# Antibody Fv design against an acyl-CoA synthetase

The target is acyl-CoA synthetase (AMP-forming)/AMP-acid ligase II from Parvibacter caecicola, possibly a single domain of it: MTYLEEDAQRHPEKCAVEEESRSCSYGELLQLSRCVGSALAAAGARGRAVMVFMEKGIDALAVMMGALQAGAFYVPVDPHIPAERLTLIAGVLEDPIVVVSEETAGLANEAMGGGFC

The starting Fv, numbered sequentially along each chain: VH: EVQLQQSGPELVKPGASVKISCKASGYTFTDDTINWMKQSPEKSLEWIGEIYLGDSEITDNQKFKAKATLTVDKSSSTAYMQLKSLTSEDSAVYYCARGRLQYWGQGTSVTVSS VL: DIVLTQSPASLAVSLGQRATISCRASESVTKIFILALQWYQQKPGQPPKVLIYADSLLKSGVPARFSGSGSGTDFSLNIHPVEEDDIAMYFCQQNLSVPRTFGGGTKLEIK

Co-folded model of the target and the binder:
């Protein structure tokens, strides 16, 4: 947190994270994490686990940073785990906030019993 | 196991105030919120607000801000909601719930009649 | 405020058939992919009980014949096969933003 904030202030255009299809400057990452943190706070994240059910990358990092800013703690979850294990982990965490990516949202939905969509 | 025990039914006159209690047992009281809901006779549910048990921080529904006051007593693990200036429109079942509305108390019926 | 509109208001289904309850939100209930939609069952004289949280996660102890689906603004609760014990009111509810809001409810009856 502090290290990233210092780099964002001095070198806002400097690349902090690179994925296959996009990259993110230190300034952009900080701004994204603040948006995520505000959304998590509004969703009642304070004092709770935030399950980060997504591949490693810019969005996962922003969610983890945002969770800390909202007064929560994060639990990274391998998006390739079996559906039964996802449900079990969520149960153990007692009322977690679940955050997915576009890629993993379908997997979570399918694991829960194959709805209409 | 999580249990939320609410105070009993209230029969009150218009203009009065009532204070509903919600006592928590079976979990650590300090790291969670207690939420309050109103369920009208027509079965509609409305969220009144929540109070964080660690520091008494309140987030409320603006609709209920003048009607309801939320407090907590850490020593007794009890949250309270006071409803003031009661009218017949306030007759409802009121619920408390832990956290993100996953565990609910049994409800408290409030009847406002002349 | 995020307004949740449930349909239908009441539903009569034969035992063993499928019941589908719709919840439509006035704006997305998914923000930065936070999953914030819950479903409740309420029987007379009882508080609501959570069936589904985080859009589609089944609460521990809830029968697998209940399932939740959807995202964004359109969500569904499915009950298949419908059993006599399922006669109740059903509500959707969002935890994404303040104020927390509920759908108007759907009454399920057996034909």
């Amino acid at each position: 947190m502090t290290y990233l904030e210092e780099d964002a202030q001095r070198h806002p255009e400097k690349c902090a994270v690179e994925e296959e299809s996009r990259s993110c400057s230190y300034g952009e990452l900080l701004q994204l994490s603040r948006c995520v943190g505000s959304a998590l706070a509004a969703a009642g994240a304070r004092g709770r686990a935030v399950m980060v059910f997504m591949e490693k990358g810019i969005d996962a990092l922003a969610v983890m940073m945002g969770a800390l800013q909202a007064g929560a703690f994060y639990v990274p979850v391998d998006p390739h785990i079996p559906a039964e294990r996802l449900t079990l982990i969520a149960g153990v965490l007692e009322d977690p906030i679940v955050v997915v990516s576009e890629e993993t949202a379908g997997l979570a939905n399918e694991a829960m019993g194959g709805g209409f969509c | 196991e999580v249990q939320l025990q609410q105070s009993g039914p209230e029969l009150v006159k218009p203009g009065a105030s009532v204070k509903i209690s919600c006592k928590a047992s079976g979990y650590t009281f300090t790291d969670d919120t207690i939420n309050w809901m109103k369920q009208s006779p027509e079965k509609s549910l409305e969220w009144i607000g929540e109070i964080y048990l660690g520091d008494s921080e309140i987030t409320d529904n603006q609709k209920f801000k003048a009607k309801a006051t939320l407090t907590v007593d850490k020593s007794s693990s009890t949250a309270y909601m006071q409803l003031k200036s009661l009218t017949s429109e306030d007759s409802a079942v009121y619920y408390c719930a832990r956290g993100r509305l996953q565990y609910w108390g049994q409800g408290t019926s409030v009847t406002v009649s002349s | 405020d995020i307004v949740l509109t449930q349909s239908p208001a009441s539903l009569a289904v034969s035992l063993g058939q499928r019941a589908t309850i719709s919840c439509r939100a006035s704006e997305s209930v998914t923000k930065i992919f936070i999953l914030a939609l819950q479903w409740y069952q309420q029987k007379p004289g009882q508080p609501p009980k959570v069936l589904i949280y985080a859009d589609s996660l089944l609460k521990s102890g809830v029968p697998a014949r209940f399932s939740g689906s959807g995202s964004g603004t359109d969500f569904s609760l499915n009950i298949h096969p419908v059993e006599e014990d399922d006669i109740a009111m059903y509500f959707c509810q969002q935890n994404l933003s303040v104020p927390r809001t509920f759908g108007g409810g759907t009454k399920l009856e057996i034909k």

All structures and binding effects here are computed predictions, and none has been measured.

## Heavy-chain CDR3 and the light-chain loops

Candidate 1 changes heavy-chain glycine 99 to lysine, heavy-chain arginine 100 to aspartate and light-chain phenylalanine 33 to asparagine. Gly99 grazes target Arg48 and Asp95. Arg100 forms a salt bridge with target Asp95, hydrogen-bonds to the Ala43 backbone and lies against Arg48 and Ile97. Phe33 pairs backbones with target Val100 and contacts Ser101 and Glu102. Relative to the current lead, the starting design, this set is likely very detrimental to binding. No reliable pose emerges; placing an acid beside target Asp95 is one plausible cause.

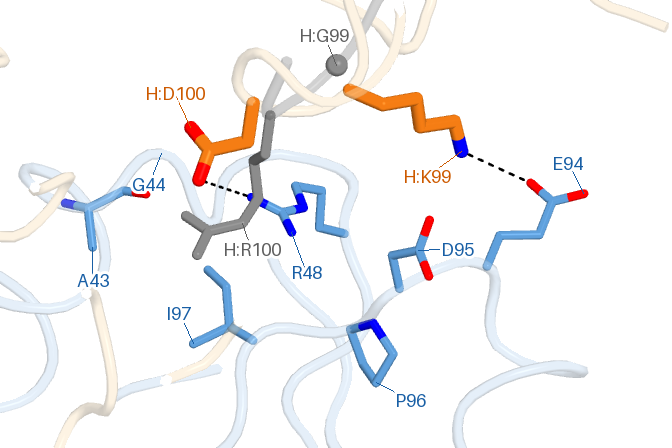
Heavy-chain arginine 100 to aspartate and glycine 99 to lysine near target Arg48 and Asp95, with old side chains gray, new ones orange and target residues blue. These views use one predicted model apiece and draw its polar contacts as dashes; the description keeps to bonds found in a majority of the models.

Candidate 2 changes heavy-chain arginine 100 to lysine, light-chain serine 56 to histidine and light-chain leucine 57 to valine. Ser56 and Leu57 rest on target Met112, Ser56 also on Asn109. This binder is predicted to be a far weaker hit than the current lead. Its placement is uncertain. Lysine keeps the charge but lacks arginine's flat, hydrogen-bonding guanidinium, though the light-chain replacements may contribute.

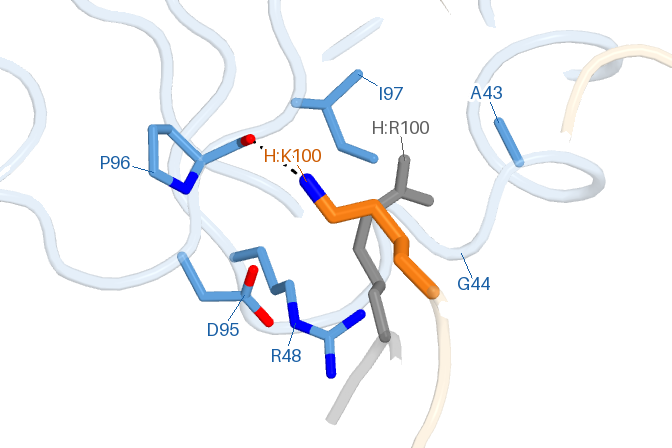
Heavy-chain arginine 100 to lysine near target Ala43, Asp95 and Ile97.

Candidate 3 changes light-chain leucine 57 to valine and leucine 58 to tyrosine. Leu57 contacts target Met112, while Leu58 only brushes Thr87 and Met112. Given this pair, the model expects greatly diminished binding. It finds no convincing pose. Valine may fall short of the hydrophobic surface, or tyrosine may crowd it.

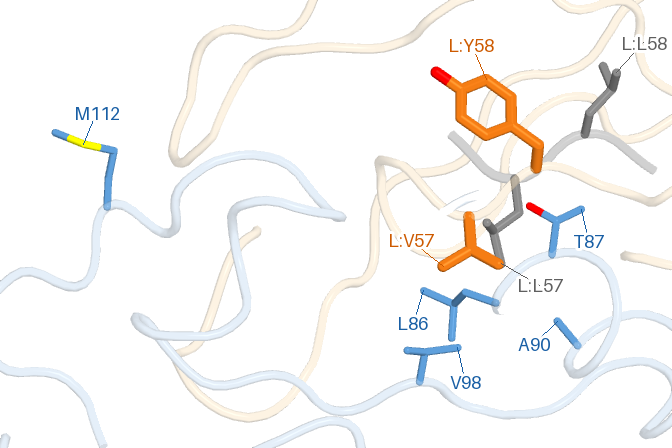
Light-chain leucine 57 to valine and leucine 58 to tyrosine near target Thr87 and Met112.

Candidate 4 changes heavy-chain aspartate 32 to leucine and arginine 100 to alanine. These residues form salt bridges with target Arg48 and Asp95, respectively. Against the target, this form is predicted to perform far worse than the current lead. The complex is poorly defined, perhaps because neither replacement can pair with a charge.

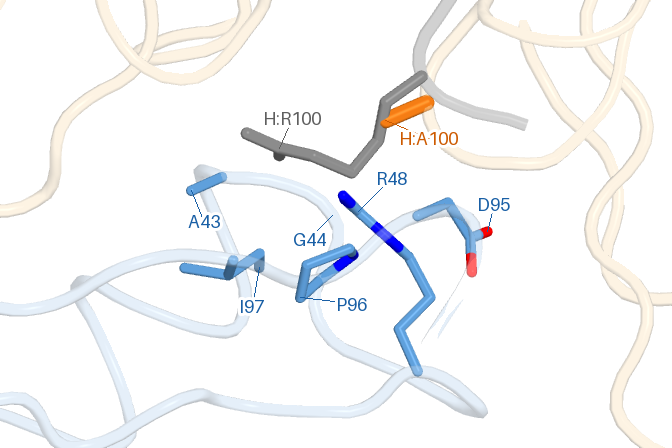
Heavy-chain arginine 100 to alanine near target Arg48 and Asp95.

Candidate 5 changes heavy-chain arginine 98 to serine and glycine 99 to glutamate. Arg98 pairs with target Glu94 but sits near the like-charged Arg48; Gly99 skims Arg48 and Asp95. The computed verdict on this variant is detrimental. Docking is unsettled. Serine cannot keep the salt bridge, and glutamate may be repelled by target Asp95.

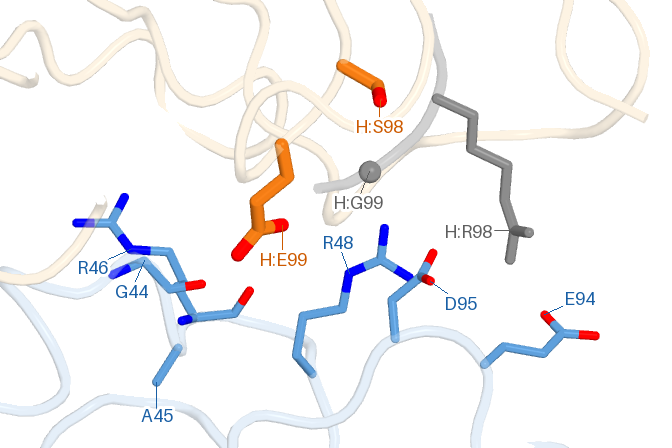
Heavy-chain arginine 98 to serine and glycine 99 to glutamate near target Arg48, Glu94 and Asp95.

Candidate 6 changes heavy-chain aspartate 32 to tyrosine, heavy-chain arginine 100 to glutamine and light-chain arginine 100 to leucine. The heavy-chain residues pair with target Arg48 and Asp95, and the light-chain arginine hydrogen-bonds to the target Ala42 backbone. Predicted binding verdict: greatly worsened. No dependable pose results. Glutamine is polar but uncharged, and leucine's side chain cannot donate a hydrogen bond, so several anchors probably go together.

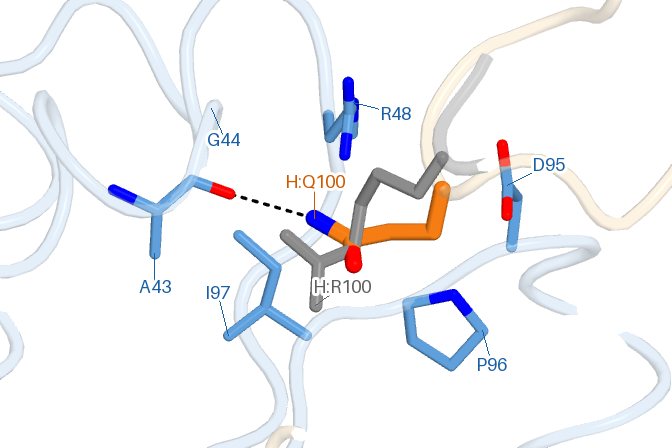
Heavy-chain arginine 100 to glutamine near target Ala43, Arg48 and Asp95.

Candidate 7 changes heavy-chain aspartate 31 to arginine and arginine 98 to aspartate. Asp31 lightly contacts target Gly47, and Arg98 pairs with Glu94. These reversals are likely very detrimental to binding compared with the current lead. The model cannot place the binder reliably. Like charges may now meet, with Asp98 near target Glu94 and Arg31 near target Arg46 and Arg48.

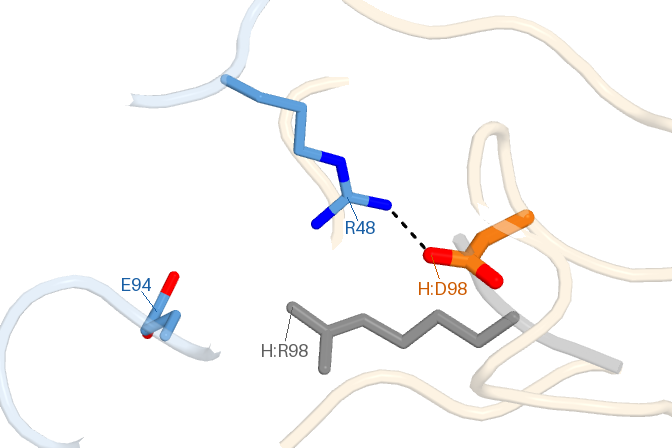
Heavy-chain arginine 98 to aspartate near target Arg48 and Glu94.

## The target's strand and neighboring helices

Candidate 8 changes light-chain leucine 35 to phenylalanine and arginine 100 to leucine. Leu35 pairs backbones with target Val98 and nestles against Val98 and Val100; Arg100 bonds to the target Ala42 backbone. This binder is expected to be a much weaker hit than the current lead. Its pose is unresolved. A rigid ring could disturb the strand pairing, but losing the arginine could matter as much.

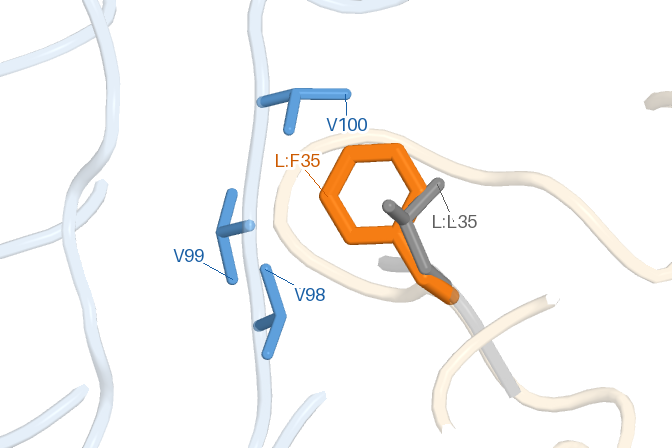
Light-chain leucine 35 to phenylalanine, overlaid on the current lead's pose, beside target Val98 and Val100.

Candidate 9 changes heavy-chain glycine 99 to isoleucine and light-chain leucine 57 to glycine. Gly99 lies just within reach of target Arg48 and Asp95, and Leu57 leans on Met112. The model expects sharply diminished binding. No clear arrangement appears. Isoleucine may strain the heavy-chain loop, while glycine removes a hydrophobic contact.

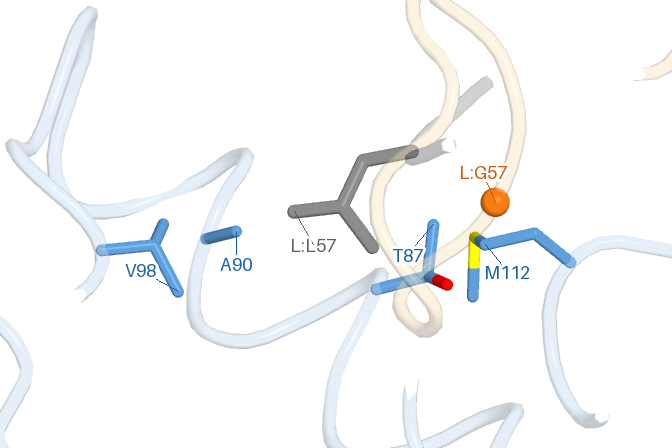
Light-chain leucine 57 to glycine, overlaid on the current lead's pose, near target Val98 and Met112.

Candidate 10 changes light-chain phenylalanine 33 to isoleucine and arginine 100 to lysine. Phe33 covers target Val100, Ser101 and Glu102, and Arg100 bonds to the Ala42 backbone. This form is predicted to perform worse than the current lead. With no trustworthy pose, the cause is open, but hydrophobicity and charge alone seem insufficient to replace the ring and the guanidinium together.

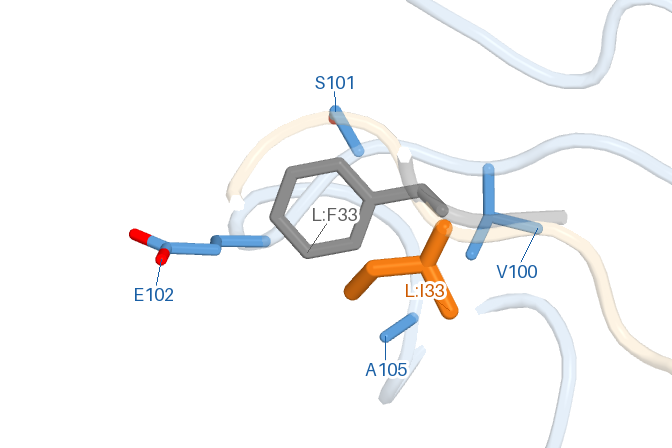
Light-chain phenylalanine 33 to isoleucine near target Val100, Ser101 and Glu102.

Candidate 11 changes heavy-chain tyrosine 52 to leucine, light-chain leucine 57 to phenylalanine and light-chain leucine 96 to threonine. Tyr52 lies against target Arg46, Leu57 against Met112, and Leu96 grazes Ala39, Ala42 and Ala43. The computed verdict is inconsequential, and the current lead stays. Leu52 still contacts target Arg46, Thr96 makes no lasting contact, and Phe57 spreads across target Leu86, Ala90, Val98 and Met112. That wider packing may be offset by heavy-chain Asp55 and Glu57 losing their salt bridges to target Arg46.

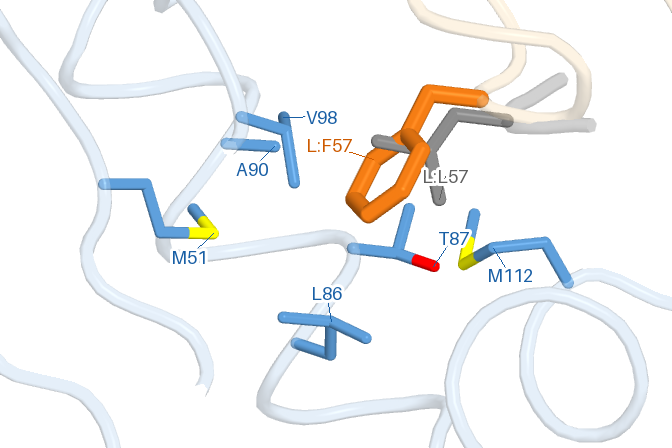
Light-chain leucine 57 to phenylalanine near target Leu86, Ala90, Val98 and Met112.

Candidate 12 changes heavy-chain aspartate 31 to valine and light-chain leucine 57 to tyrosine. The old residues brush target Gly47 and rest on Met112, respectively. Modelled binding verdict: greatly worsened. No pose is well supported. Since phenylalanine fits at 57, tyrosine's hydroxyl may be unwelcome in this nonpolar patch, although Val31 could be responsible.

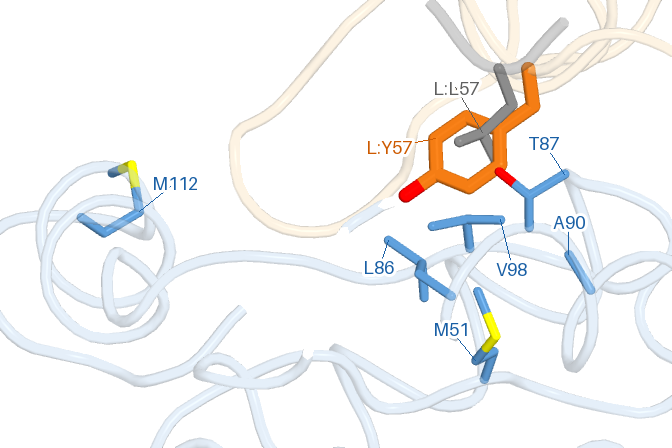
Light-chain leucine 57 to tyrosine near target Leu86, Val98 and Met112.

Candidate 13 changes light-chain isoleucine 32 to phenylalanine, serine 56 to glycine and leucine 96 to valine. Ile32 contacts target Cys35 and Val36, Ser56 contacts Asn109 and Met112, and Leu96 skims the helix around Ala42. The set is likely neutral for binding, so the current lead is unchanged. Phe32 extends to target Ala39, while Gly56 and Val96 make only glancing contact. Target Asp95 gains a salt bridge to light-chain Lys59 but loses its bonds to heavy-chain Arg100 and Gln102, so gains and losses may cancel.

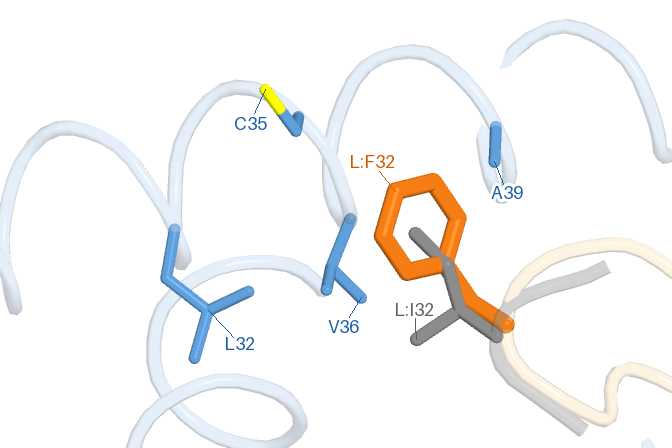
Light-chain isoleucine 32 to phenylalanine near target Cys35, Val36 and Ala39.

## Light-chain CDR2 and the interface rim

Candidate 14 changes light-chain tyrosine 53 to histidine, aspartate 55 to asparagine and serine 56 to threonine. Framework Tyr53 grazes target Ala90 and Gly91, Asp55 has no persistent contact, and Ser56 meets Asn109 and Met112. This binder is predicted to be a stronger hit and becomes the current lead. His53 just reaches target Ala90, while Asn55 and Thr56 make no lasting contact. Heavy-chain Arg100 gains a hydrogen bond to the target Pro96 backbone, suggesting an indirect benefit that the local contacts do not explain.

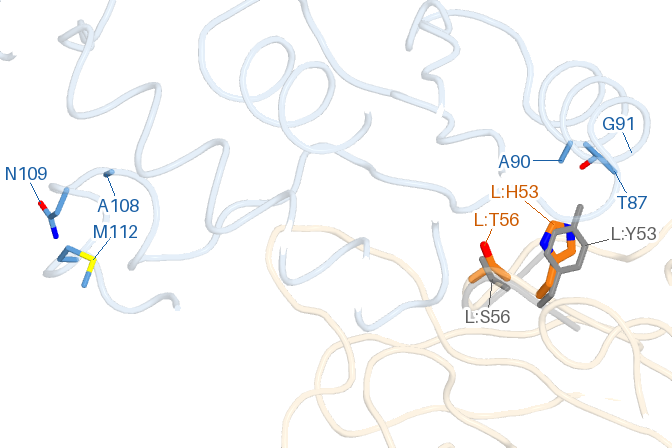
Light-chain serine 56 to threonine and tyrosine 53 to histidine near target Ala90, Asn109 and Met112.

Candidate 15 changes heavy-chain glycine 99 to threonine and light-chain leucine 96 to valine. Gly99 brushes target Arg48 and Asp95, and Leu96 brushes Ala39, Ala42 and Ala43. The model expects binding far below that of the current lead. The pose is uncertain. Val96 was tolerated in candidate 13, whereas every Gly99 replacement has accompanied a predicted loss, so this loop probably needs glycine's small size or flexibility.

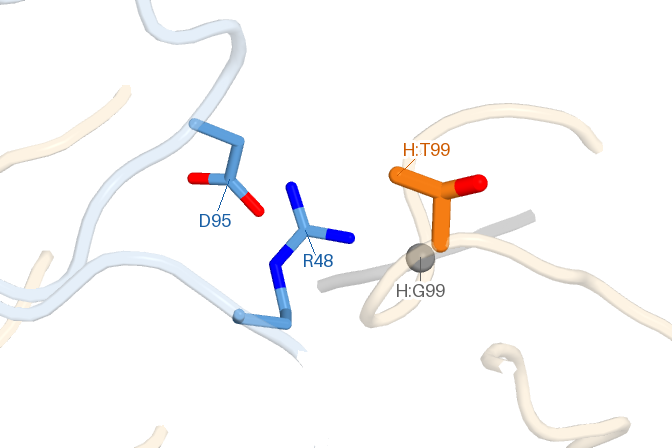
Heavy-chain glycine 99 to threonine near target Arg48 and Asp95.

Candidate 16 changes heavy-chain aspartate 31 to serine and tyrosine 52 to phenylalanine. Asp31 grazes target Gly47, and Tyr52 lies against Arg46. This form is predicted to perform better and takes over as the current lead. Ser31 lightly touches target Arg46 and Gly47, and Phe52 keeps the Arg46 packing. Elsewhere, light-chain Leu57 reaches target Leu86, and heavy-chain Arg100 leaves Gly44. The tyrosine hydroxyl seems dispensable, and a small residue may suit 31, but their effects cannot be separated.

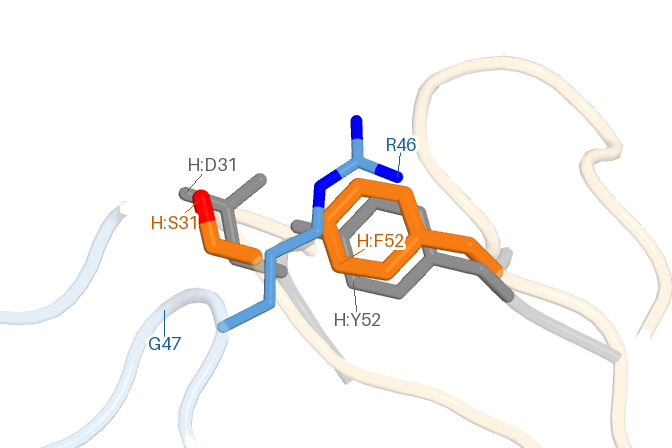
Heavy-chain tyrosine 52 to phenylalanine and aspartate 31 to serine near target Arg46 and Gly47.

Candidate 17 changes heavy-chain glutamine 102 to methionine and light-chain isoleucine 32 to glycine. Gln102 hydrogen-bonds to target Asp95, and Ile32 rests on Val36. The computed verdict is beneficial, and both replacements are kept. Met102 lies against target Asp95 without the hydrogen bond, and Gly32 grazes Val99 and Phe116. Heavy-chain Arg100 packs less against target Asp95, and light-chain Phe33 leaves Ser101. These contacts do not explain the gain; glycine may let the light-chain loop settle along the target strand.

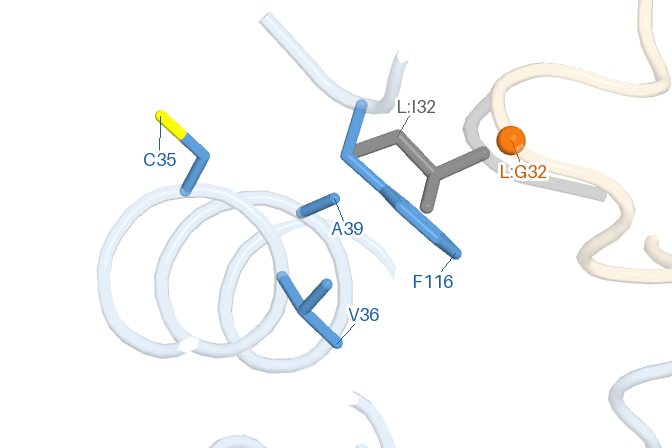
Light-chain isoleucine 32 to glycine near target Val36, Ala39 and Phe116.

## The resulting design

The best design overall is candidate 17: VH: EVQLQQSGPELVKPGASVKISCKASGYTFTSDTINWMKQSPEKSLEWIGEIFLGDSEITDNQKFKAKATLTVDKSSSTAYMQLKSLTSEDSAVYYCARGRLMYWGQGTSVTVSS VL: DIVLTQSPASLAVSLGQRATISCRASESVTKGFILALQWYQQKPGQPPKVLIHANTLLKSGVPARFSGSGSGTDFSLNIHPVEEDDIAMYFCQQNLSVPRTFGGGTKLEIK

It carries heavy-chain Ser31, Phe52 and Met102, with light-chain Gly32, His53, Asn55 and Thr56. It is predicted to bind far better than the starting design, with moderate confidence in the modelled interface.

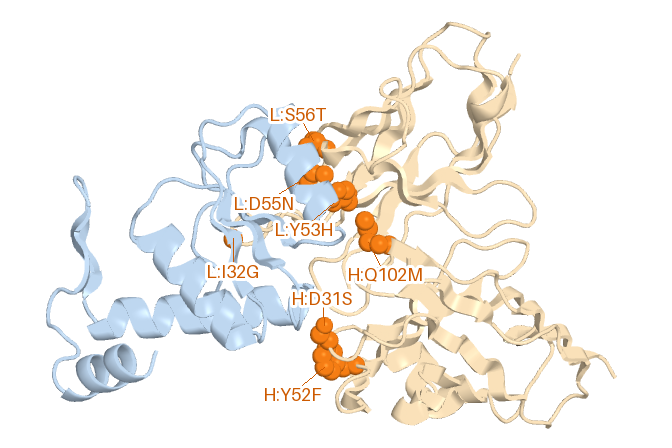
The whole final complex, with the target pale blue, the binder pale orange and side chains that differ from the start as orange spheres.

## What this target wants

The predictions favor complementary charges against the target's loops. Heavy-chain Asp32 pairs with target Arg48, while heavy-chain Asp55 and Glu57 pair with target Arg46, which also rests against heavy-chain Phe52. Heavy-chain Arg100 bonds to target Asp95 and the Pro96 backbone, and appears to need glycine before it.

Along the target strand, they favor backbone pairing supported by hydrophobic side chains: light-chain Phe33 with target Val100, and light-chain Leu35 with target Val98. Light-chain Ile34 covers target Ala39 and Leu40, and light-chain Arg100 bonds to the Ala42 backbone. Light-chain position 57 seems to need a sizable nonpolar residue, leucine or possibly phenylalanine, near target Leu86.

The predictions argue against replacing heavy-chain Arg98, Gly99 or either chain's Arg100, even arginine with lysine, and against shrinking light-chain Leu57 or giving it a hydroxyl. The favorable replacements instead fall around these anchors, mostly at loosely engaged positions. Because every candidate combines replacements, each preference for an individual residue remains an inference.